# Shaping a nanobody against a TOBE domain

How can a binder hold a surface where greasy and charged side chains lie close together? Covering nonpolar atoms is favorable, but a covered charge loses its water and needs a partner. A site on a TOBE domain-containing protein from an unclassified Zunongwangia poses this problem to a 124-residue nanobody.

Target sequence: MNTLKGEISAIHSSGSLSMLSILVKGLQLKVIVVETPETASYLRTGKEINLLFKETEVILACGPFSAISIENRIPGTIIKILQGELLSEIKISTLQGEITAVIANTAIEELQLSKNTEVIVMVKSNEIMLSE

Starting nanobody: QVQLVESGGGLVQAGDSLRVSCAGSGFNFYYLIMGWFRQAPGKEREFVASIFMTTMIYYADSVRGRFTISRDNAESMMYLQMNSLKPEDTAVYYCAAVDPNVWSWDRPESYDYWGQGTQVTVSS

Predicted starting complex, target first:
């Protein structure tokens, strides 16, 4: 489980959903929750909050691209690859913190990922959970 | 607040080289997507090149192999080295920047911060 710490900077609600902007060391991340300020007291601007997301929900990109629907994009550098038989753990250093991705070995080979490769860490706004 | 200032434009002859620069101030320059755009009179702004971090570089097809984008994060500078210039490269060149939460690095509407531009004129 990856954990980043940030501060809620904006809340936009519609029905039972809220789209949050959360400031994490100079980068705005987007999180969707099925809660509103009326149903959850922690949903307020200025609230310090933990962002949690699974290593298996991290997508890595290298190189430019023009059409992808993932809102959260965190620049980083690979510091370690722990190779398994089918999947590998990749440790990425970012300004926002160390992030772990679990990536298929075939994708690592195709993208030529190695220590010191610059990558963009991607995670969908609906795959991030919040914790007080 | 991000602020951008271009410099280094001028009049050159076809086949010449020229380097334009973009000086930035503001937040962590390394974590911004930076781009060069150009606009000839009566035309829309067109994409030239973009860079993210140090190795994520993209060029328009019309300049690939002739132009080189680079940046110096310690000095908060971005550069565009333009070689083998052609009259059709004549334009005002703009630097631009945006937070990395954008989808398209080659579209001017994706960029939030813009310089005022520097003129490059290539005579035949």
């Amino acid at each position: 489980m990856n954990t980043l710490k940030g501060e809620i900077s904006a809340i936009h609600s519609s029905g039972s959903l809220s789209m949050l902007s959360i400031l994490v060391k100079g980068l705005q991340l987007k999180v969707i929750v099925v809660e509103t300020p009326e149903t959850a007291s922690y949903l307020r601007t200025g609230k310090e909050i933990n962002l949690l997301f699974k290593e298996t929900e991290v997508i890595l990109a290298c190189g430019p691209f023009s059409a992808i629907s993932i809102e959260n994009r965190i620049p980083g550098t690979i510091i370690k690859i722990l190779q398994g038989e089918l999947l590998s753990e990749i440790k990425i250093s970012t300004l926002q913190g160390e992030i772990t991705a679990v990536i298929a070995n075939t994708a690592i080979e195709e993208l030529q990922l190695s220590k010191n490769t610059e990558v963009i860490v991607m995670v969908k706004s609906n795959e991030i959970m919040l914790s007080e | 607040q991000v602020q951008l200032v271009e410099s280094g434009g001028g009049l050159v002859q076809a086949g010449d080289s020229l380097r334009v620069s973009c000086a930035g101030s503001g937040f962590n320059f390394y974590y911004l997507i930076m781009g060069w755009f150009r606009q000839a009179p009566g035309k829309e702004r067109e994409f030239v090149a973009s860079i993210f971090m140090t190795t994520m570089i993209y060029y328009a097809d019309s300049v690939r192999g002739r132009f080189t984008i680079s940046r110096d994060n310690a000095e908060s500078m971005m550069y565009l080295q333009m070689n083998s210039l052609k009259p059709e490269d004549t334009a005002v060149y703009y630097c631009a920047a945006v937070d990395p939460n954008v989808w398209s690095w080659d579209r001017p509407e994706s960029y939030d911060y813009w310089g005022q531009g520097t003129q490059v004129t290539v005579s035949s």

Every structure and outcome here is computed, and none comes from an experiment. Numbering runs sequentially along each chain, not by an antibody scheme. Mutations are always in the binder, and each design is built from and compared with the best so far, called the reference.

At the start, the binder's CDR1 loop meets target P75, L95 and E118. CDR2 hydrogen-bonds to target E118 through T54 and T55, and covers target P75, V119 and I120. CDR3 reaches target L27 and the stretch from P64 to R73.

## Around the target's 64–73 stretch

Problem: Is predicted binding gained or reduced with Y to W at position 58?

Solution: Neither; it is about unchanged, and the reference stays. Both rings rest against target P64. Nearby contacts shift a little, but the larger ring finds no new partner.

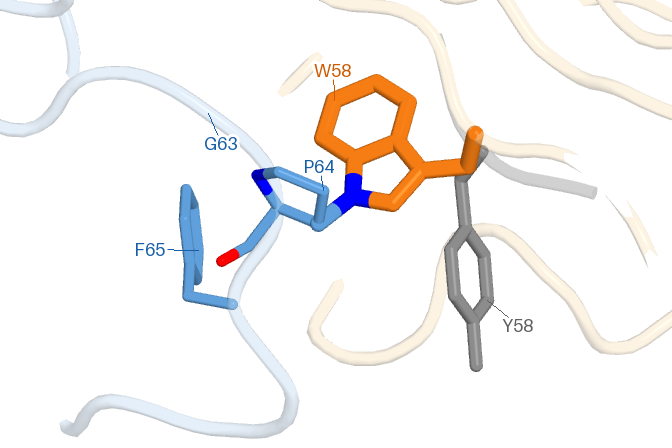
Y to W at position 58 near target G63, P64 and F65, with the old side chain gray, the new one orange and the target blue. Here and below, any dashes link polar atoms that lie close in one sampled model; the text follows the consensus of the predictions, so the two can differ.

Problem: Would N to E at position 101, W to R at 103 and D to H at 106 make the binder better?

Solution: Probably not; it looks worse, and the model cannot place it reliably. In the reference, binder N101 hydrogen-bonds to the backbone of target Q28, W103 lies along target I68 to E71 and R73, and D106 has no lasting contact. An arginine near target R73 might be repelled, but no mutation is tested alone.

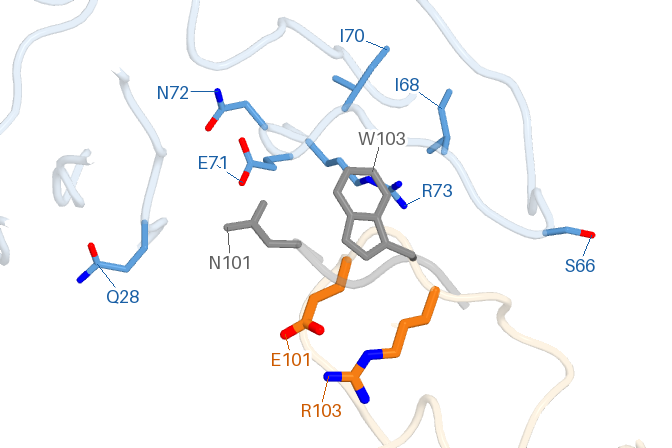
W to R at position 103 and N to E at 101, with target Q28, I68, E71 and R73.

Problem: Is predicted binding worse or better with Y to F at position 30, Y to K at 31, W to F at 103 and S to D at 104?

Solution: Worse, with no dependable bound structure. Phenylalanine lacks the hydroxyl that binder Y30 can offer target E118, and lysine puts a charge where Y31 touches nonpolar target P75 and L95. The ring at 103 shrinks, and the bond from S104 to target S66 is at risk. Any of these could contribute.

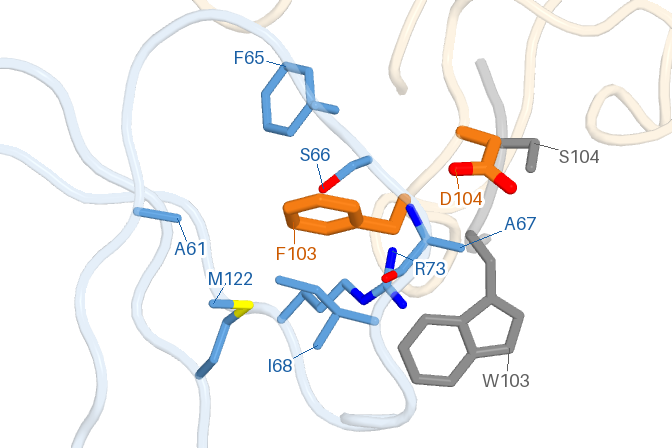
W to F at position 103 and S to D at 104, with target F65, S66, I68 and R73.

Problem: Is predicted binding gained or reduced with Y to T at position 30, N to L at 101, W to M at 103 and D to E at 106?

Solution: Reduced, and the placement is again uncertain. Threonine may be too short to reach target E118, and leucine's side chain cannot hydrogen-bond to target Q28. Binder W103 has been replaced in each setback so far, but never alone, so it is not shown to be essential.

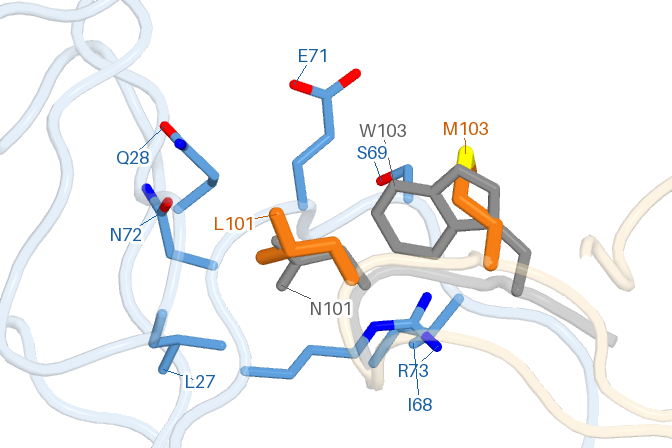
W to M at position 103 and N to L at 101, with target Q28, I68, E71 and R73.

## The patch by target R73, P75 and I120

Problem: Would P to L at position 100 make the binder better?

Solution: Probably, yes, and this design becomes the reference. The proline touches target L27, whereas leucine settles against target R73 and I120. Binder Y30 gains a hydrogen bond to the backbone of target P75, while S104 loses its bond to target S66. Leucine plausibly helps by covering isoleucine and the hydrocarbon stem of arginine.

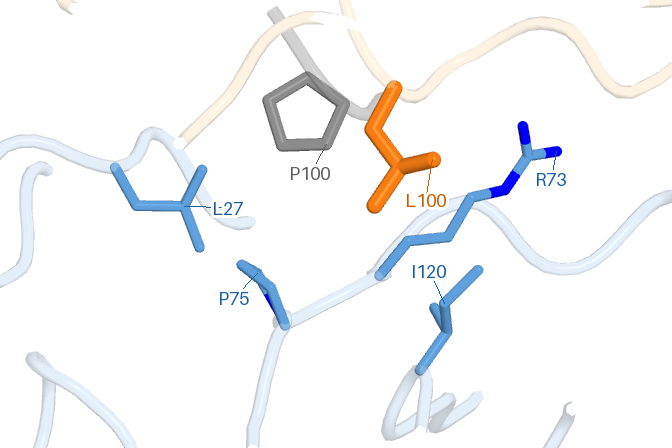
P to L at position 100, with target L27, R73, P75 and I120.

Problem: Is predicted binding worse or better with Y to L at position 30, Y to Q at 31, N to Y at 101 and S to D at 104?

Solution: Worse. Binder L30 loses the tyrosine's hold on target P75 and L95. Q31 still reaches target L95 and Q96 but leaves L27 and P75. Y101 trades a backbone bond to target R73 for contacts with L27 and Q28, and D104 finds no stable partner. Uncovering target P75 is a plausible cost, though it is not isolated.

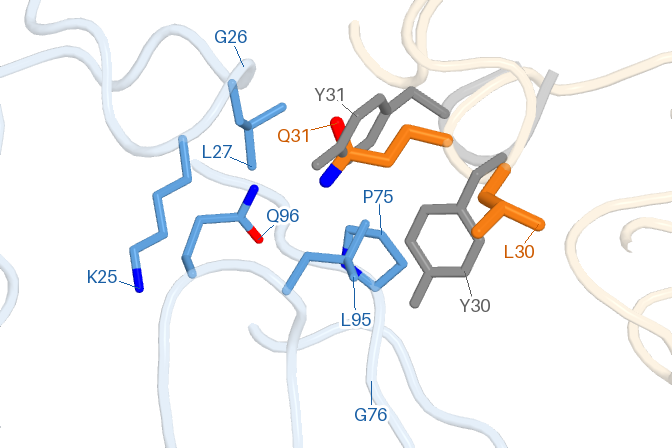
Y to Q at position 31 and Y to L at 30, with target L27, P75, L95 and Q96.

Problem: Is predicted binding gained or reduced with L to E at position 100?

Solution: Reduced. Leucine's contacts with target R73 and I120 vanish, and glutamate forms no steady replacement, not even a salt bridge to the arginine. This single mutation suggests that the spot favors nonpolar surface over an opposite charge.

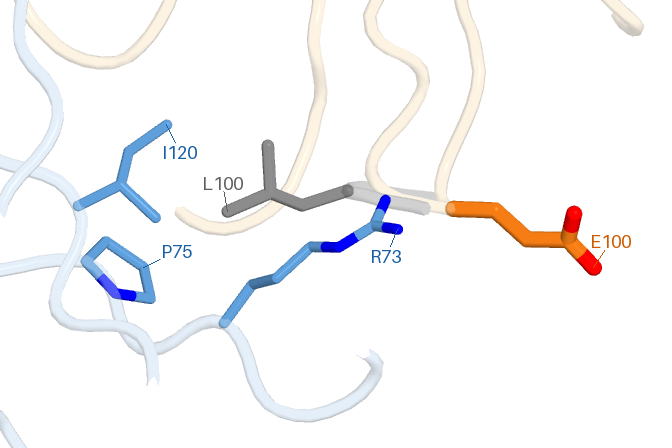
L to E at position 100, with target R73, P75 and I120.

## The strand from target E118 to I120

Problem: Would M to R at position 53, T to R at 55, N to D at 101 and W to V at 105 make the binder better?

Solution: Probably not; it looks far worse, and no trustworthy complex emerges. In the reference, binder M53 covers target P75, G76 and E118, T55 hydrogen-bonds to E118, N101 bonds to R73, and W105 touches P64. Arginines complement E118 in charge but may be too bulky here, and valine offers P64 much less surface. The causes cannot be separated.

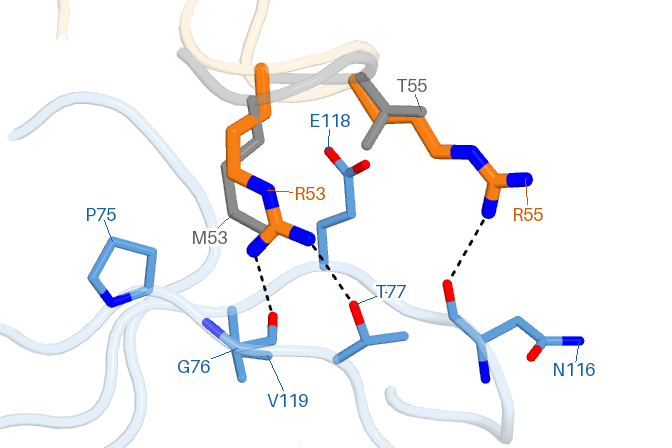
M to R at position 53 and T to R at 55, with target P75, G76 and E118.

Problem: Is predicted binding worse or better with M to D at position 56, L to Q at 100 and S to L at 104?

Solution: Far worse, with the binder's position left in doubt. Aspartate puts a negative charge where methionine lies across target G63, E118, V119 and I120. Glutamine makes position 100 polar, and S104 only grazes target F65 to begin with. Spoiling two nonpolar contacts together is a likely explanation.

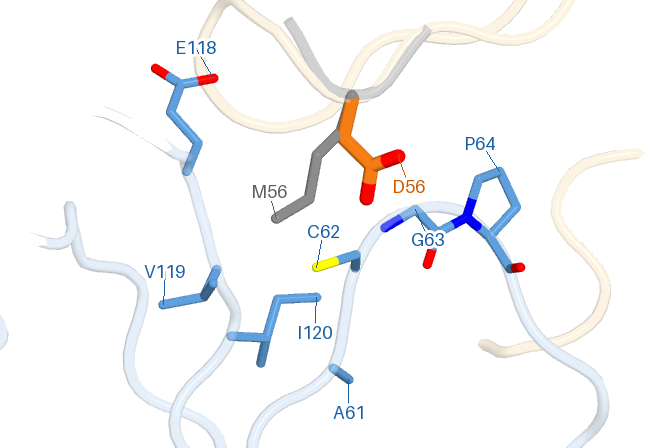
M to D at position 56, laid onto the earlier design's pose, with target G63, E118, V119 and I120.

## Target P64 and the CDR3 contacts

Problem: Is predicted binding gained or reduced with L to M at position 32, Y to E at 58 and V to A at 102?

Solution: Gained, and all three carry forward into the new reference. Position 32 has no steady target contact either way, and E58 touches target P64 as tyrosine does. Where V102 only brushes target R73, A102 bonds to it through its backbone. Binder L100 also gains a backbone bond to R73 and reaches P75, while W103 trades contact with target A67 and R73 for a backbone bond to A67. The smaller alanine may let the loop sit closer, but the credit belongs to the set.

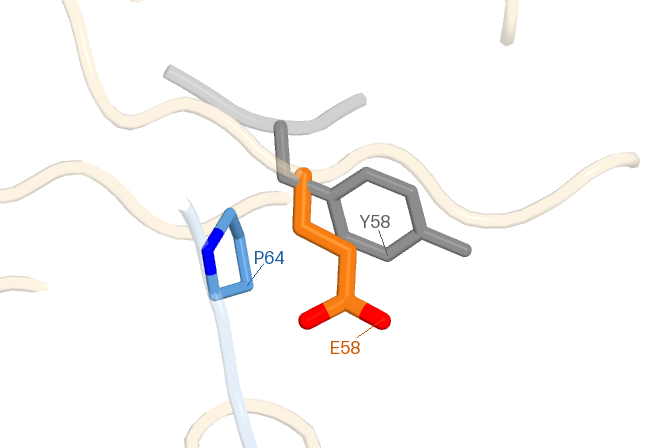
Y to E at position 58, with target P64.

Problem: Would L to F at position 100 make the binder better?

Solution: Probably not; it looks about unchanged and is not kept. The ring retains target R73 and P75 and adds L27, but gives up I120 and leucine's backbone bond to R73. Binder N101 gains such a bond, so the exchanges may roughly cancel.

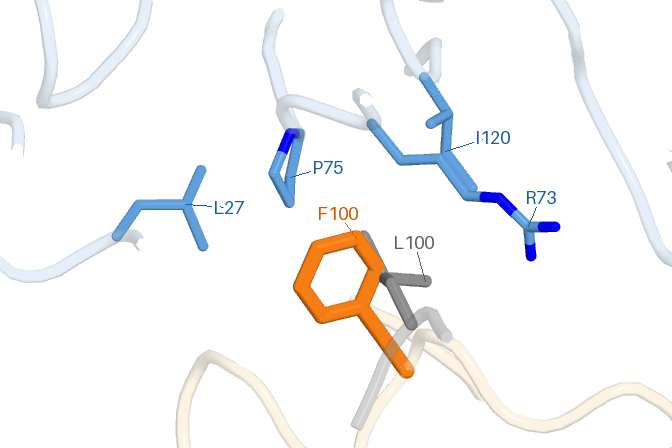
L to F at position 100, with target L27, R73, P75 and I120.

Problem: Is predicted binding worse or better with L to I at position 100?

Solution: Neither; it is about the same, so leucine stays. Isoleucine keeps the backbone bond to target R73 and the contacts with R73 and I120, though not P75. Nonpolar bulk seems to matter more here than exact shape.

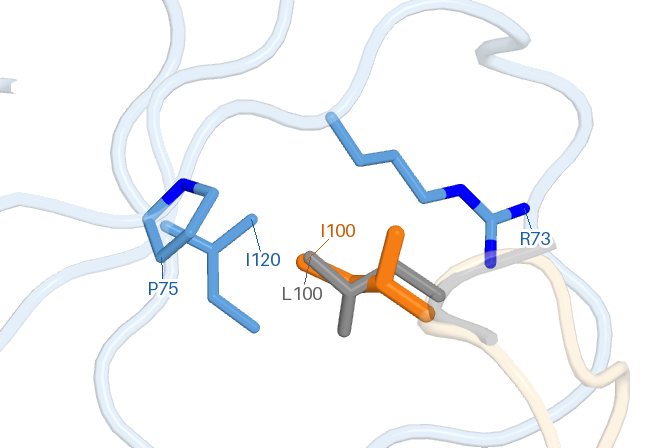
L to I at position 100, with target R73, P75 and I120.

Problem: Is predicted binding gained or reduced with E to Q at position 58, L to F at 100, W to P at 103 and R to K at 107?

Solution: Gained, making this the reference. Binder Q58 stays against target P64, F100 covers target L27, R73 and P75, and position 107 remains without a steady partner. P103 loses the backbone bond to target A67 and only skims F65 to A67. The contacts do not explain the gain, and F100 alone makes little difference. Proline may stiffen the loop, or removing the charge at 58 may help.

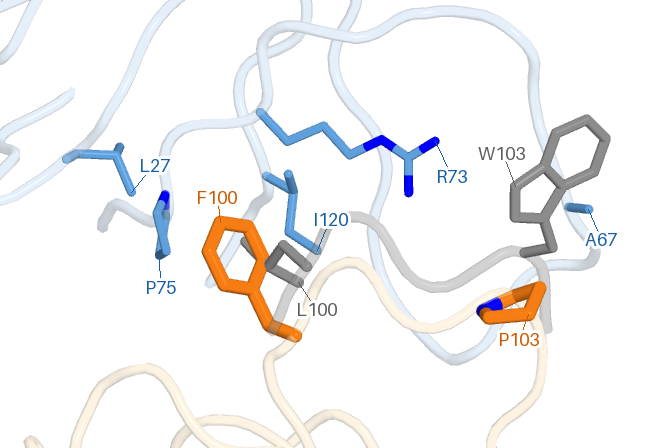
L to F at position 100 and W to P at 103, with target L27, A67, R73 and P75.

## Around target E118 and P75

Problem: Would M to Y at position 53, T to R at 54 and Q to M at 58 make the binder better?

Solution: Probably not; it looks far worse. Binder Y53 keeps methionine's contacts and adds a hydrogen bond to target T77, and M58 still meets target P64. R54 forms a salt bridge with target E118, replacing threonine's backbone and side-chain hydrogen bonds. Those close bonds may be worth more than a flexible ion pair, though the other mutations could share the blame.

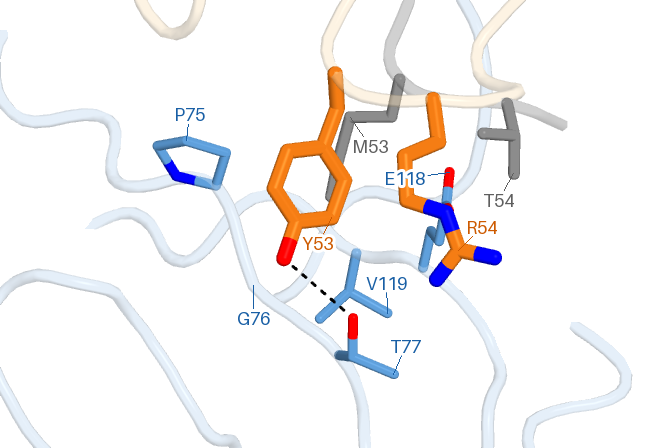
M to Y at position 53 and T to R at 54, with target P75, T77 and E118.

Problem: Is predicted binding worse or better with M to L at position 53?

Solution: Neither; it is about unchanged, and methionine stays. Leucine holds target P75 and E118 but misses G76, suggesting that a similar-sized nonpolar side chain suffices.

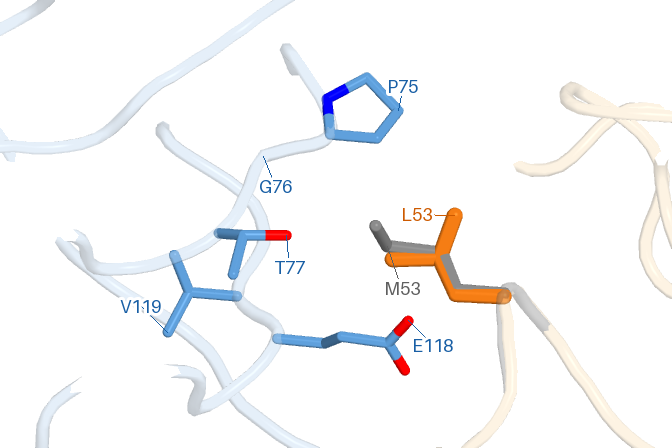
M to L at position 53, with target P75, G76 and E118.

Problem: Is predicted binding gained or reduced with Y to L at position 30, F to N at 100, N to D at 101 and W to T at 105?

Solution: Greatly reduced. Binder L30 keeps target P75 and L95, and D101 stays marginal. N100 hydrogen-bonds to the backbone of target R73 but abandons L27 and P75. T105 shifts to target F65, and Q58 also leaves P64. The lost nonpolar cover probably outweighs the new bond.

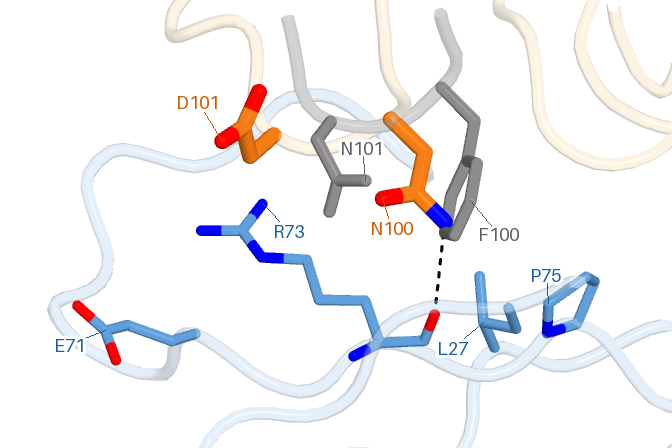
F to N at position 100 and N to D at 101, with target L27, E71, R73 and P75.

Problem: Would Y to W at position 31, T to V at 55, I to N at 57 and W to F at 105 make the binder better?

Solution: Probably not; it looks far worse and cannot be positioned with confidence. Tryptophan removes the hydroxyl of binder Y31, which hydrogen-bonds to target Q96, and valine removes that of T55 beside target E118. I57 only grazes target P64, while W105's ring against it shrinks. Lost hydrogen bonds are a reasonable but unisolated cause.

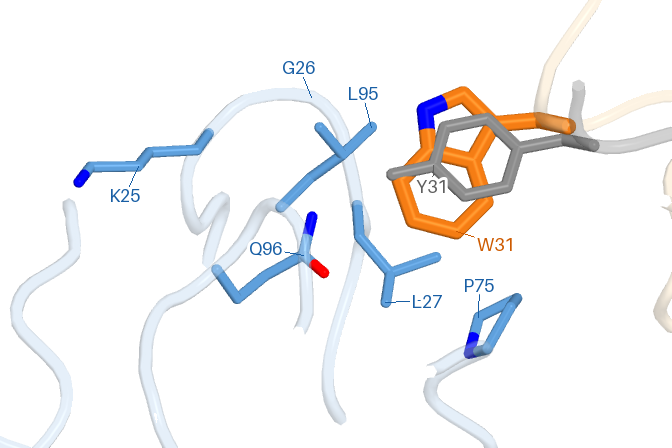
Y to W at position 31, with target L27, P75, L95 and Q96.

## What this target wants

The best design carries M32, Q58, F100, A102, P103 and K107. It is predicted to be far better than the start, with a moderately confident interface.

Final nanobody: QVQLVESGGGLVQAGDSLRVSCAGSGFNFYYMIMGWFRQAPGKEREFVASIFMTTMIQYADSVRGRFTISRDNAESMMYLQMNSLKPEDTAVYYCAAVDFNAPSWDKPESYDYWGQGTQVTVSS

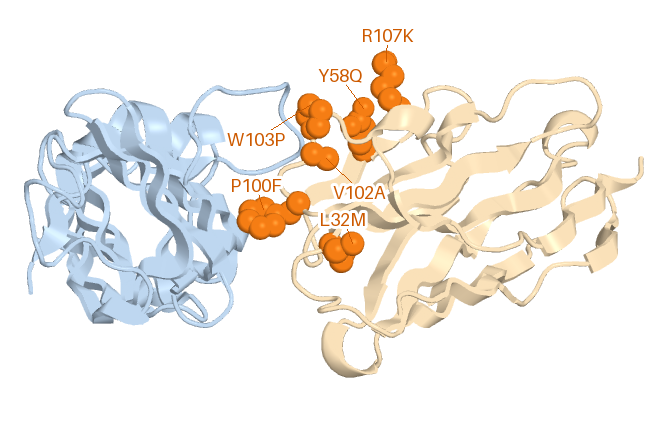
The whole final complex, with the target pale blue, the binder pale orange and side chains that differ from the start as orange spheres.

The predictions most clearly favor a sizable nonpolar side chain at binder position 100, against target R73 and P75 or I120. Leucine, isoleucine and phenylalanine serve about equally, while proline and glutamate do less well.

They also favor keeping T54 and T55 hydrogen-bonded to target E118, flanked by nonpolar F52, M or L at 53, and M56 over target P75, V119 and I120. Binder Y30 and Y31 cover target P75 and its neighbors, and W105 rests on target P64. Support for these residues comes mostly from modelled contacts and grouped mutations. Position 58 accepts varied side chains, and 103 need not be aromatic.

The predictions argue against polar residues at 100 and, less directly, against charges at 53 to 56 or a smaller side chain at 105. A nearby opposite charge on the target is not reason enough to give up a close nonpolar fit or an existing hydrogen bond.